# Nanobody design against a Lacticaseibacillus YolD-like protein

Target, the YolD-like protein from Lacticaseibacillus: MDMQKSTLSRVEETIRSSYRQIFAIDEPAVEMPQNQVNLFAERALQQHMMVGVTFRNQEHSVVGRFTHQLNASTYLLHDQAKNLDQLVPLAQCTFIQRLD

Starting nanobody, numbered sequentially along its chain: QVQLQESGGGLVAAGGSLRLSCAASGNISSFYYMGWYRQAPGKERELVASIFRDGEINYADSVKGRFTISRDNAKNTVYLAMASLKPEDTAVYYCAAVVNENDSDDYPRGIFRNYWGQGTQVTVSS

Computed backbone of the complex, before any changes:
């Protein structure tokens, strides 16, 4: 656990740190309107973008690629660094940004 | 680790019917989500029908009224009954399952894994 966590944690910290540095320039005040979140998620799925997704009341972004929709308002995002998936309810997203 | 196997595809005349099956190696009553997707040549994969663990069902507009998703927990199988088939329904149909692996403080929305079947071809002739 500790050795595997240390290796995975280093990769996760590098990815999160890079994206925080990029996004933190104007992070405190920026939220995307819900219609922009919805439209961007659809485009990000279609174009297979690497994205950073910020959720309401959370500091950390989740990073990965949308793989598919589960319904009109919920996407699945695959985190390649951890090889796992996260639910992305679009109503709880405050910001989505392309990273590639 | 979950394995999914689709079956029931084939060639059918327009206006005909097919029933696809997706047999799972795990206990589907515990799965968060199962869904059917399709991909026609040169097109992106699209959601066709899905069912969540709580019973919520979703259909693509293009199949509403013609397709019905159902599940049989005792057989660990999800079905897609397809009626009034049209040539534009021609595609490879894939089954997907989303399984909650764990909840943790690091991942407050949970940790999930997604599984795909290998696909089954449906061809609707005019």
């Amino acid at each position: 656990m500790d050795m595997q966590k240390s290796t995975l944690s280093r990769v996760e910290e590098t990815i999160r740190s890079s994206y925080r540095q990029i996004f933190a320039i104007d992070e405190p005040a920026v939220e995307m309107p819900q219609n922009q979140v919805n439209l961007f998620a659809e485009r990000a799925l279609q174009q297979h973008m690497m994205v950073g997704v910020t959720f309401r009341n959370q500091e950390h972004s989740v990073v990965g690629r949308f793989t598919h929709q589960l319904n009109a308002s919920t996407y699945l995002l695959h985190d390649q660094a951890k090889n796992l998936d996260q639910l992305v309810p679009l109503a709880q997203c405050t910001f989505i940004q392309r990273l590639d | 680790q979950v394995q999914l196997q689709e079956s029931g595809g084939g060639l059918v005349a327009a206006g005909g019917s097919l029933r696809l099956s997706c047999a799972a190696s795990g206990n589907i009553s515990s799965f968060y989500y199962m869904g059917w997707y399709r991909q026609a040549p040169g097109k992106e994969r699209e959601l066709v029908a899905s069912i969540f663990r709580d019973g919520e069902i979703n259909y693509a507009d293009s199949v509403k009224g013609r397709f019905t998703i159902s599940r049989d927990n005792a057989k660990n199988t999800v079905y897609l009954a397809m009626a009034s088939l049209k040539p534009e329904d021609t595609a490879v149909y894939y089954c997907a399952a989303v399984v909650n692996e764990n909840d943790s403080d690091d991942y407050p929305r949970g940790i999930f894994r997604n599984y795909w079947g290998q696909g089954t071809q449906v061809t609707v002739s005019s």

All structures and binding outcomes here are computed predictions, and none has been measured.

1. Y33R, in CDR1, ranks far lower than the starting design, which remains the parent (the best design so far). Binder Tyr33 rests against target Leu70 and hydrogen-bonds to its backbone. The mutant cannot be placed reliably, but a flexible, charged arginine is probably a poor substitute for a ring beside leucine.

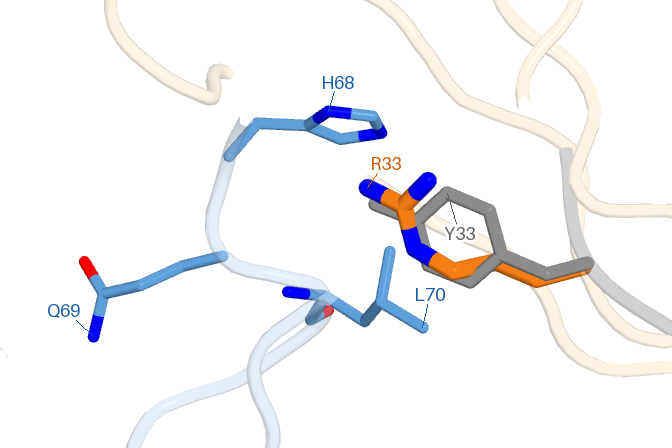
Y33R overlaid on the parent's pose, with the old side chain gray, the new one orange, and target His68, Gln69 and Leu70 blue. These views use one predicted model apiece and draw its polar contacts as dashes; only those that persist from model to model count as bonds in the text.

2. R109Y+N114D, both in CDR3, strengthens the modelled interaction and becomes the parent. Arg109 touched target Phe55, whereas Tyr109 also reaches Leu87, Pro89 and Gln92, a largely nonpolar patch that plausibly suits a ring. Binder Asp114 still touches target His68 and Leu76 and keeps its backbone hydrogen bond to Asp85, but loses the bond to His68 and brings like charge near Asp85. Binder Gly110 loses its bond to target Gln86. The tyrosine looks the likelier benefit, though neither swap is isolated.

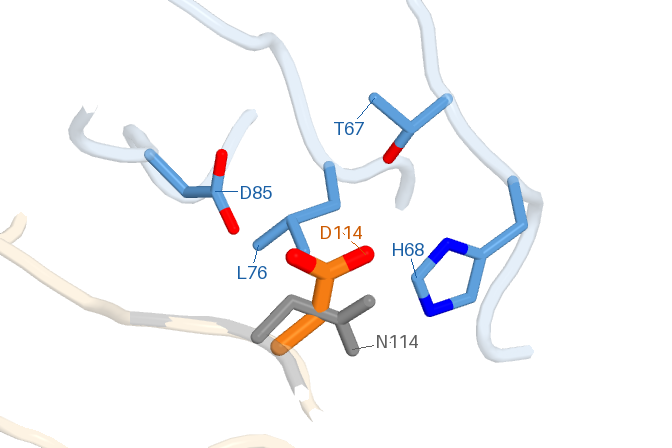
N114D with target Thr67, His68, Leu76 and Asp85.

3. Y32M+Y33I, in CDR1, ranks far lower. In the parent, Tyr32 lies against target Leu87 and Tyr33 against target Leu70. The mutant has no dependable pose, suggesting that hydrophobicity alone cannot replace at least one of these rings.

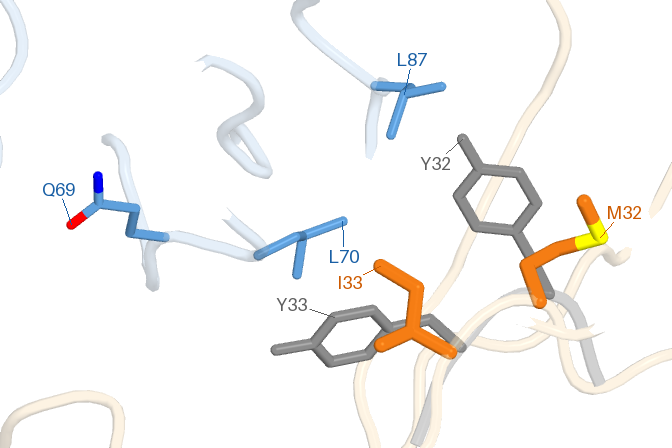
Y32M+Y33I overlaid on the parent's pose, with target Gln69, Leu70 and Leu87.

4. F52D+P108R, spanning CDR2 and CDR3, makes the modelled interaction much weaker. Phe52 covered target Leu70 and Asn71, while Asp52 finds no lasting contact, and binder Glu56 loses its hydrogen bond to Asn71. Arg108 keeps the proline's contact with target Gln58 but not Phe55. Both swaps trade nonpolar packing for charge, so either could be responsible.

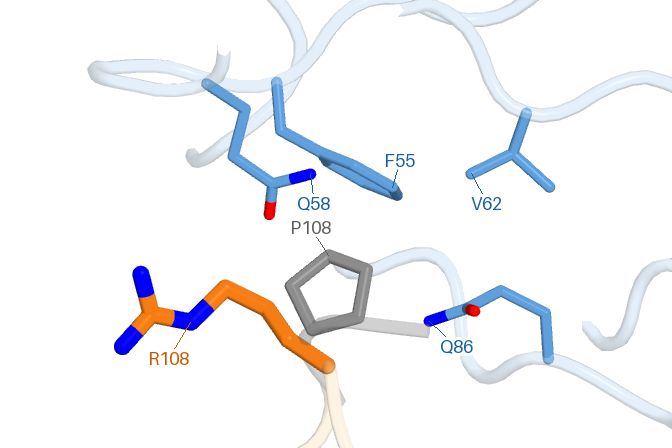
P108R with target Phe55, Gln58, Val62 and Gln86.

5. I111V, in CDR3, ranks about level with the parent and is not kept. Valine touches target Leu84 just as isoleucine does, so the extra carbon seems to contribute little.

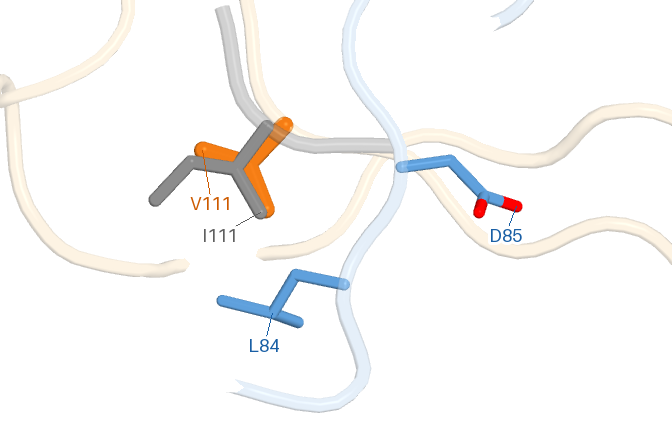
I111V beside target Leu84 and Asp85.

6. With P108S, the modelled interaction gets much weaker. Binder Pro108 sits against target Phe55 and Gln58, and the serine mutant yields no trustworthy pose. Proline offers both a nonpolar surface and a constrained backbone, either of which may help seat CDR3.

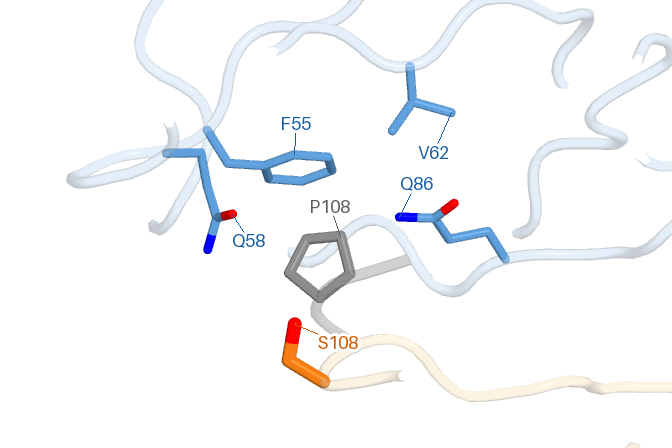
P108S with target Phe55, Gln58, Val62 and Gln86.

7. Y107F, in CDR3, ranks lower. Phenylalanine retains the tyrosine's contacts with target Val62 and Gln86 and adds Phe55, so the contacts do not explain the drop. The missing hydroxyl appears to matter nonetheless.

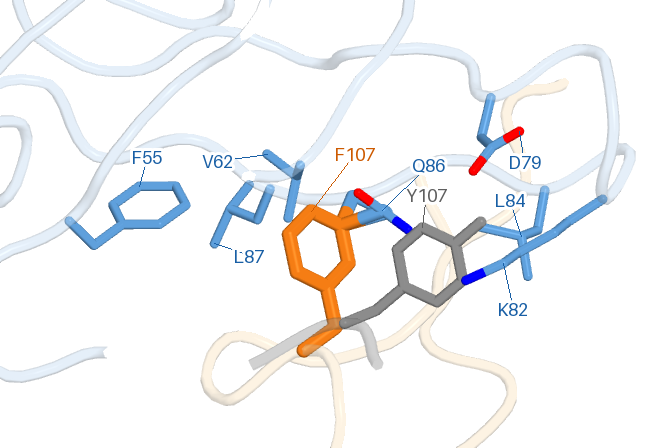
Y107F among target residues including Phe55, Val62, Asp79, Lys82 and Gln86.

8. Y109A weakens the modelled interaction greatly. Binder Tyr109 spans target Phe55, Leu87, Pro89 and Gln92, while alanine holds no stable contact. A methyl group is presumably too small to cover this patch.

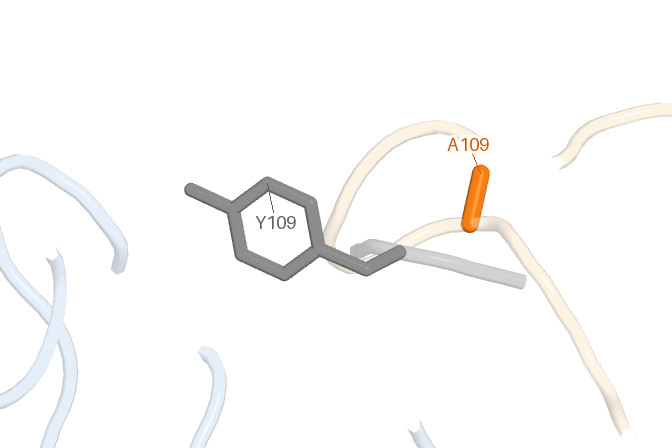
Y109A, with the parent overlaid on the mutant's pose.

9. F52Y ranks far below the parent. Tyr52 hydrogen-bonds to target Asn71, but the phenylalanine's packing against Leu70 and Asn71 disappears, as does the bond from binder Glu56 to Asn71. The new polar contact apparently fails to repay what it displaces.

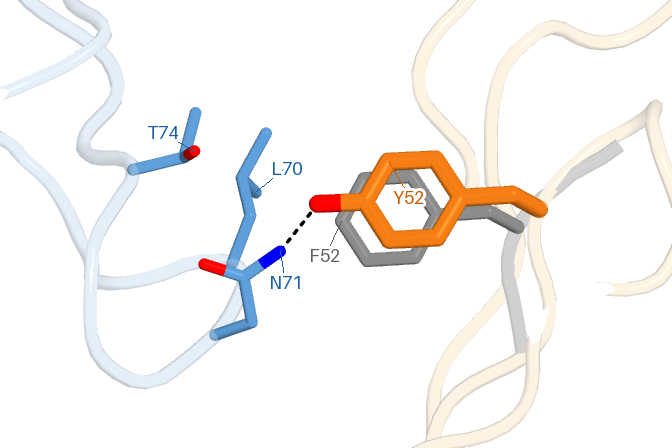
F52Y with target Leu70, Asn71 and Thr74.

10. Y107N leaves the modelled interaction much weaker. The parent's ring leans on target Val62 and Gln86, whereas asparagine makes no persistent contact. The shorter, polar side chain probably cannot supply the same packing surface.

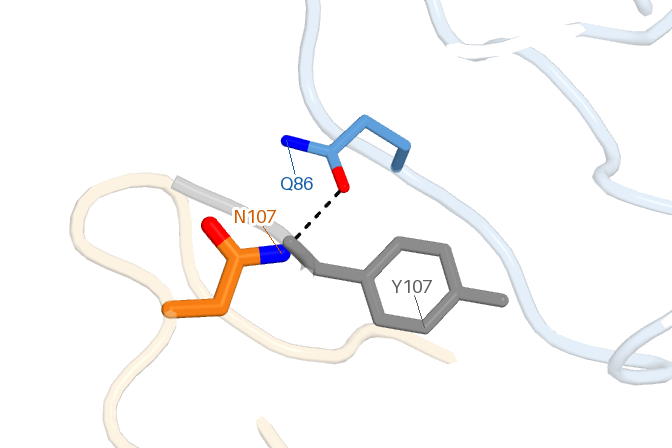
Y107N near target Gln86, with the parent overlaid on the mutant's pose.

11. N58F+Y107N, in CDR2 and CDR3, ranks lower than the parent. Phe58 keeps the asparagine's contact with target Asn71 and adds Ala72, while binder framework Leu47 now meets target Gln69 and Leu70. Asn107 hydrogen-bonds to target Gln86 in place of the ring's packing. The drop is smaller than for Y107N alone, so Phe58 may partly compensate in this background.

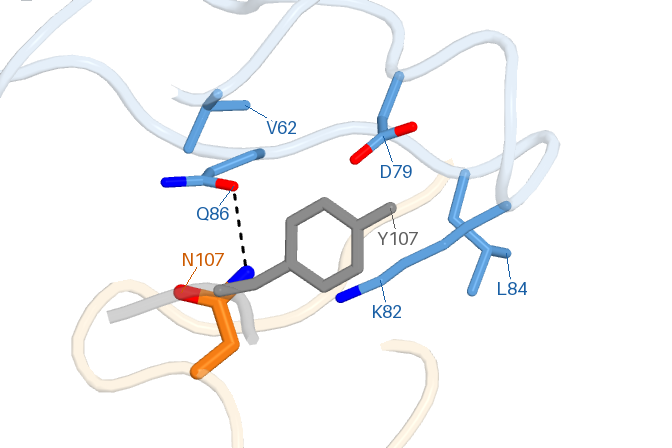
Y107N with target Val62, Asp79, Lys82, Leu84 and Gln86.

12. N58Q ranks far lower. Like the asparagine, binder Gln58 touches target Asn71, and it adds a hydrogen bond to the backbone of target Ala72. These contacts leave the loss unexplained, and show that an extra hydrogen bond need not improve a prediction.

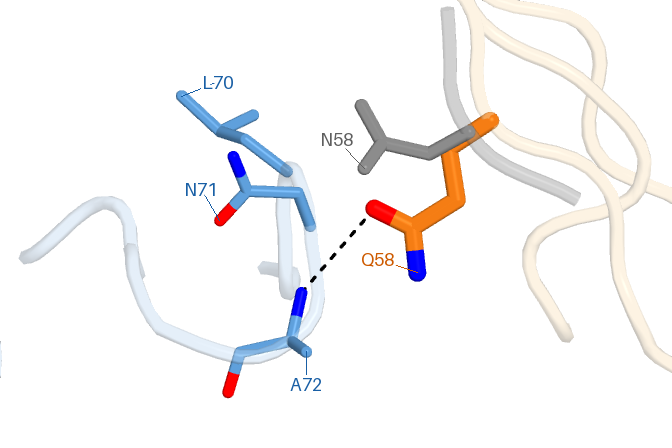
N58Q with target Leu70, Asn71 and Ala72.

13. Y109D+D114N makes the modelled interaction far weaker, and no reliable pose emerges. Binder position 114, beside target His68 and Asp85, merely regains its starting residue. The likelier cause is therefore the short, charged Asp109 replacing a ring against target Phe55, Leu87 and Pro89, although the swaps are not tested separately.

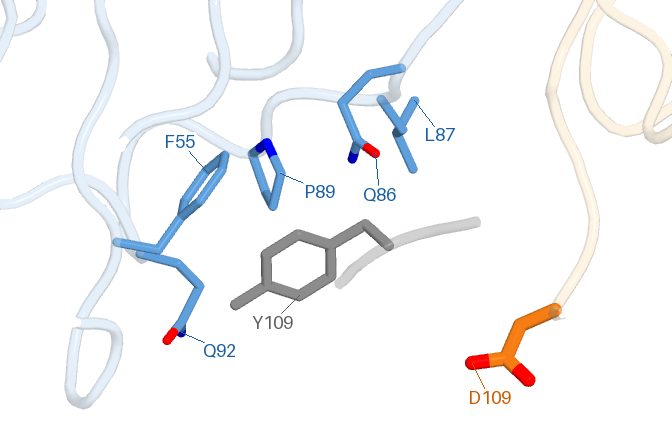
Y109D overlaid on the parent's pose, with target Phe55, Gln86, Leu87, Pro89 and Gln92.

14. S50Y+G110R, in CDR2 and CDR3, ranks far lower. Binder Ser50 hydrogen-bonds to the backbone of target Leu70, and binder Gly110 only grazes target Asp85, Gln86 and Leu87. The mutant's placement is uncertain, but added bulk at either small residue could crowd the interface.

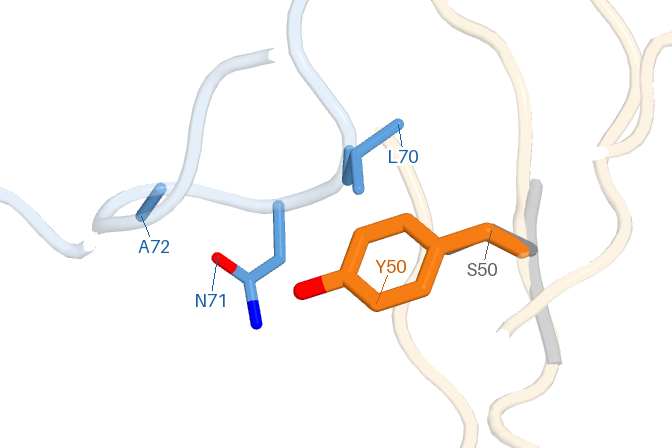
S50Y overlaid on the parent's pose, with target Leu70, Asn71 and Ala72.

15. S50H on its own sharply weakens the modelled interaction, and the complex cannot be modelled with confidence. Histidine can form hydrogen bonds, but its ring may not fit where the serine hydroxyl meets the backbone of target Leu70.

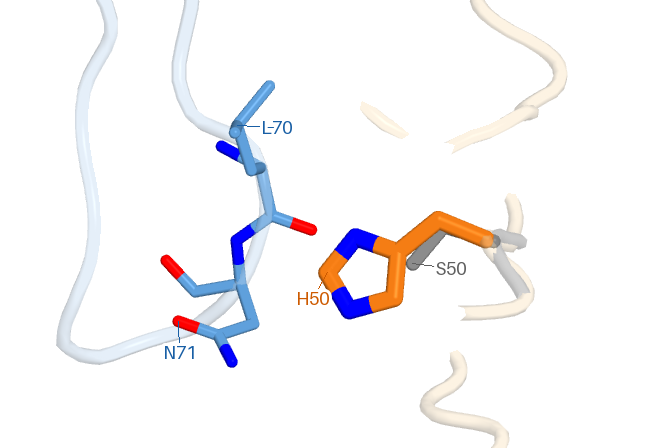
S50H overlaid on the parent's pose, with target Leu70 and Asn71.

16. Y109I ranks far lower. Isoleucine sustains none of the tyrosine's contacts with target Phe55, Leu87, Pro89 and Gln92, and binder Tyr107 loses touch with target Gln86. Taken with the alanine mutant, this suggests that the patch needs the reach and flat face of a ring more than hydrophobicity alone.

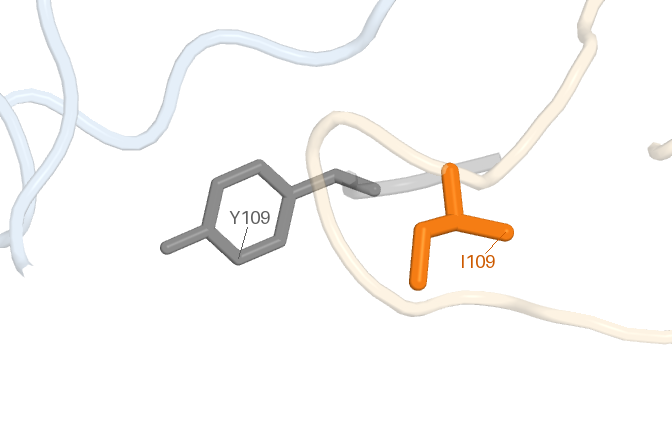
Y109I, with the parent overlaid on the mutant's pose.

17. With I111S, the modelled interaction gets stronger, and this mutant becomes the parent. Isoleucine packed against target Leu84, while serine only brushes Leu84 and Asp85. However, binder Glu101 and Asp103 now reach Leu84, and binder Asp106 forms a salt bridge with target Lys82. A small polar residue may let the rest of CDR3 settle more favorably.

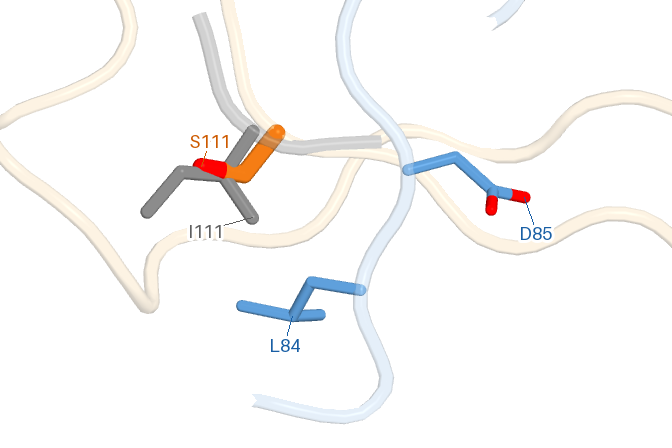
I111S beside target Leu84 and Asp85.

18. S111T ranks higher and is carried forward as the parent. Threonine restores packing against target Leu84 while keeping a hydroxyl. Binder Tyr107 leaves target Asp79 and Lys82 for Phe55 and Val62 and hydrogen-bonds to the Leu87 backbone, while the salt bridge from binder Asp106 is lost. Since similarly shaped valine brought no gain, the benefit probably comes from combining polarity with modest packing.

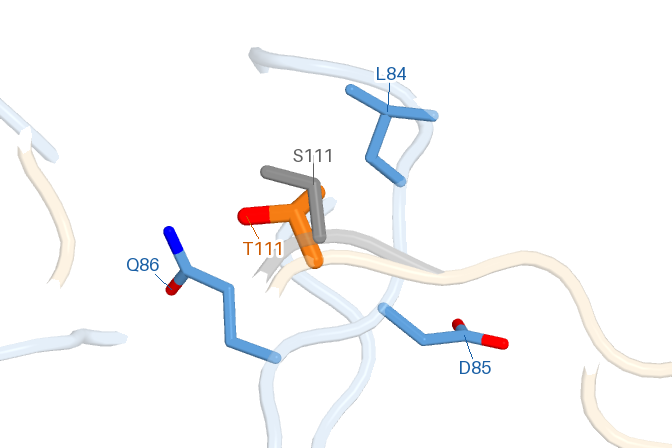
S111T with target Leu84, Asp85 and Gln86.

19. S50I+Y107S makes the modelled interaction much weaker and gives no credible pose. Ile50 lacks the hydroxyl that bonded to the backbone of target Leu70, and Ser107 lacks the ring that covered target Phe55, Val62, Gln86 and Leu87. Both positions are sensitive to single swaps, so both may contribute.

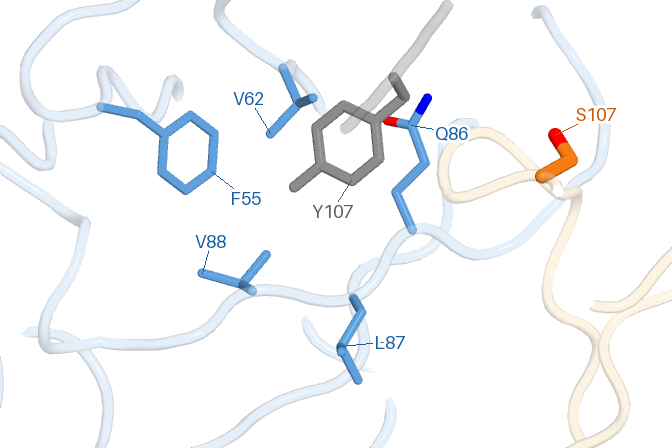
Y107S overlaid on the parent's pose, with target Phe55, Val62, Gln86, Leu87 and Val88.

The best design overall is mutant 18, which carries R109Y+I111T+N114D. It ranks far higher than the start and has a confidently predicted interface.

Final sequence: QVQLQESGGGLVAAGGSLRLSCAASGNISSFYYMGWYRQAPGKERELVASIFRDGEINYADSVKGRFTISRDNAKNTVYLAMASLKPEDTAVYYCAAVVNENDSDDYPYGTFRDYWGQGTQVTVSS

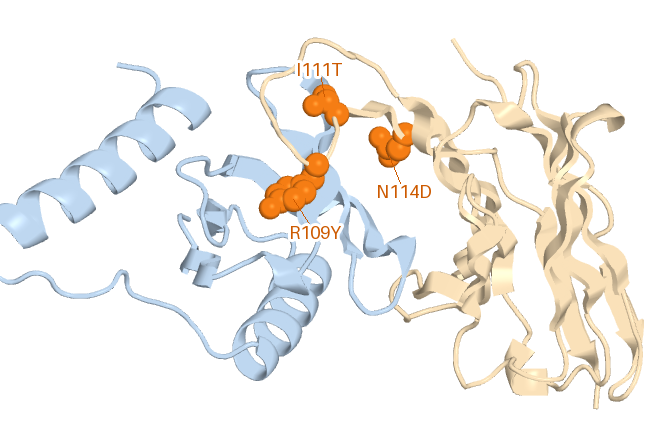
The whole final complex, with the target pale blue, the binder pale orange, and side chains that differ from the start as orange spheres.

Against this target, the predictions favor a CDR3 that lays rings over the surface around target Phe55, Val62, Leu87 and Pro89. On the binder, that means tyrosine at 107, hydroxyl included, proline at 108 and tyrosine at 109. Binder position 111, beside target Leu84, does best with a small hydroxyl-bearing side chain, especially threonine. Binder Gly110 and Phe112 pair their backbones with target Leu87 and Asp85, respectively. Binder Asp114 is tolerated near target Asp85, but has no demonstrated benefit of its own.

Around target His68 to Asn71, the predictions favor retaining the binder's Tyr33, a small Ser50, a nonpolar Phe52 and asparagine over glutamine at 58. Binder framework residues Tyr37 and Trp116 also contact target His68, though neither is varied. The swaps to avoid are those that add bulk at binder position 50, add polarity at 52, or replace the rings at 33 and 107 to 109 with small, branched or charged side chains.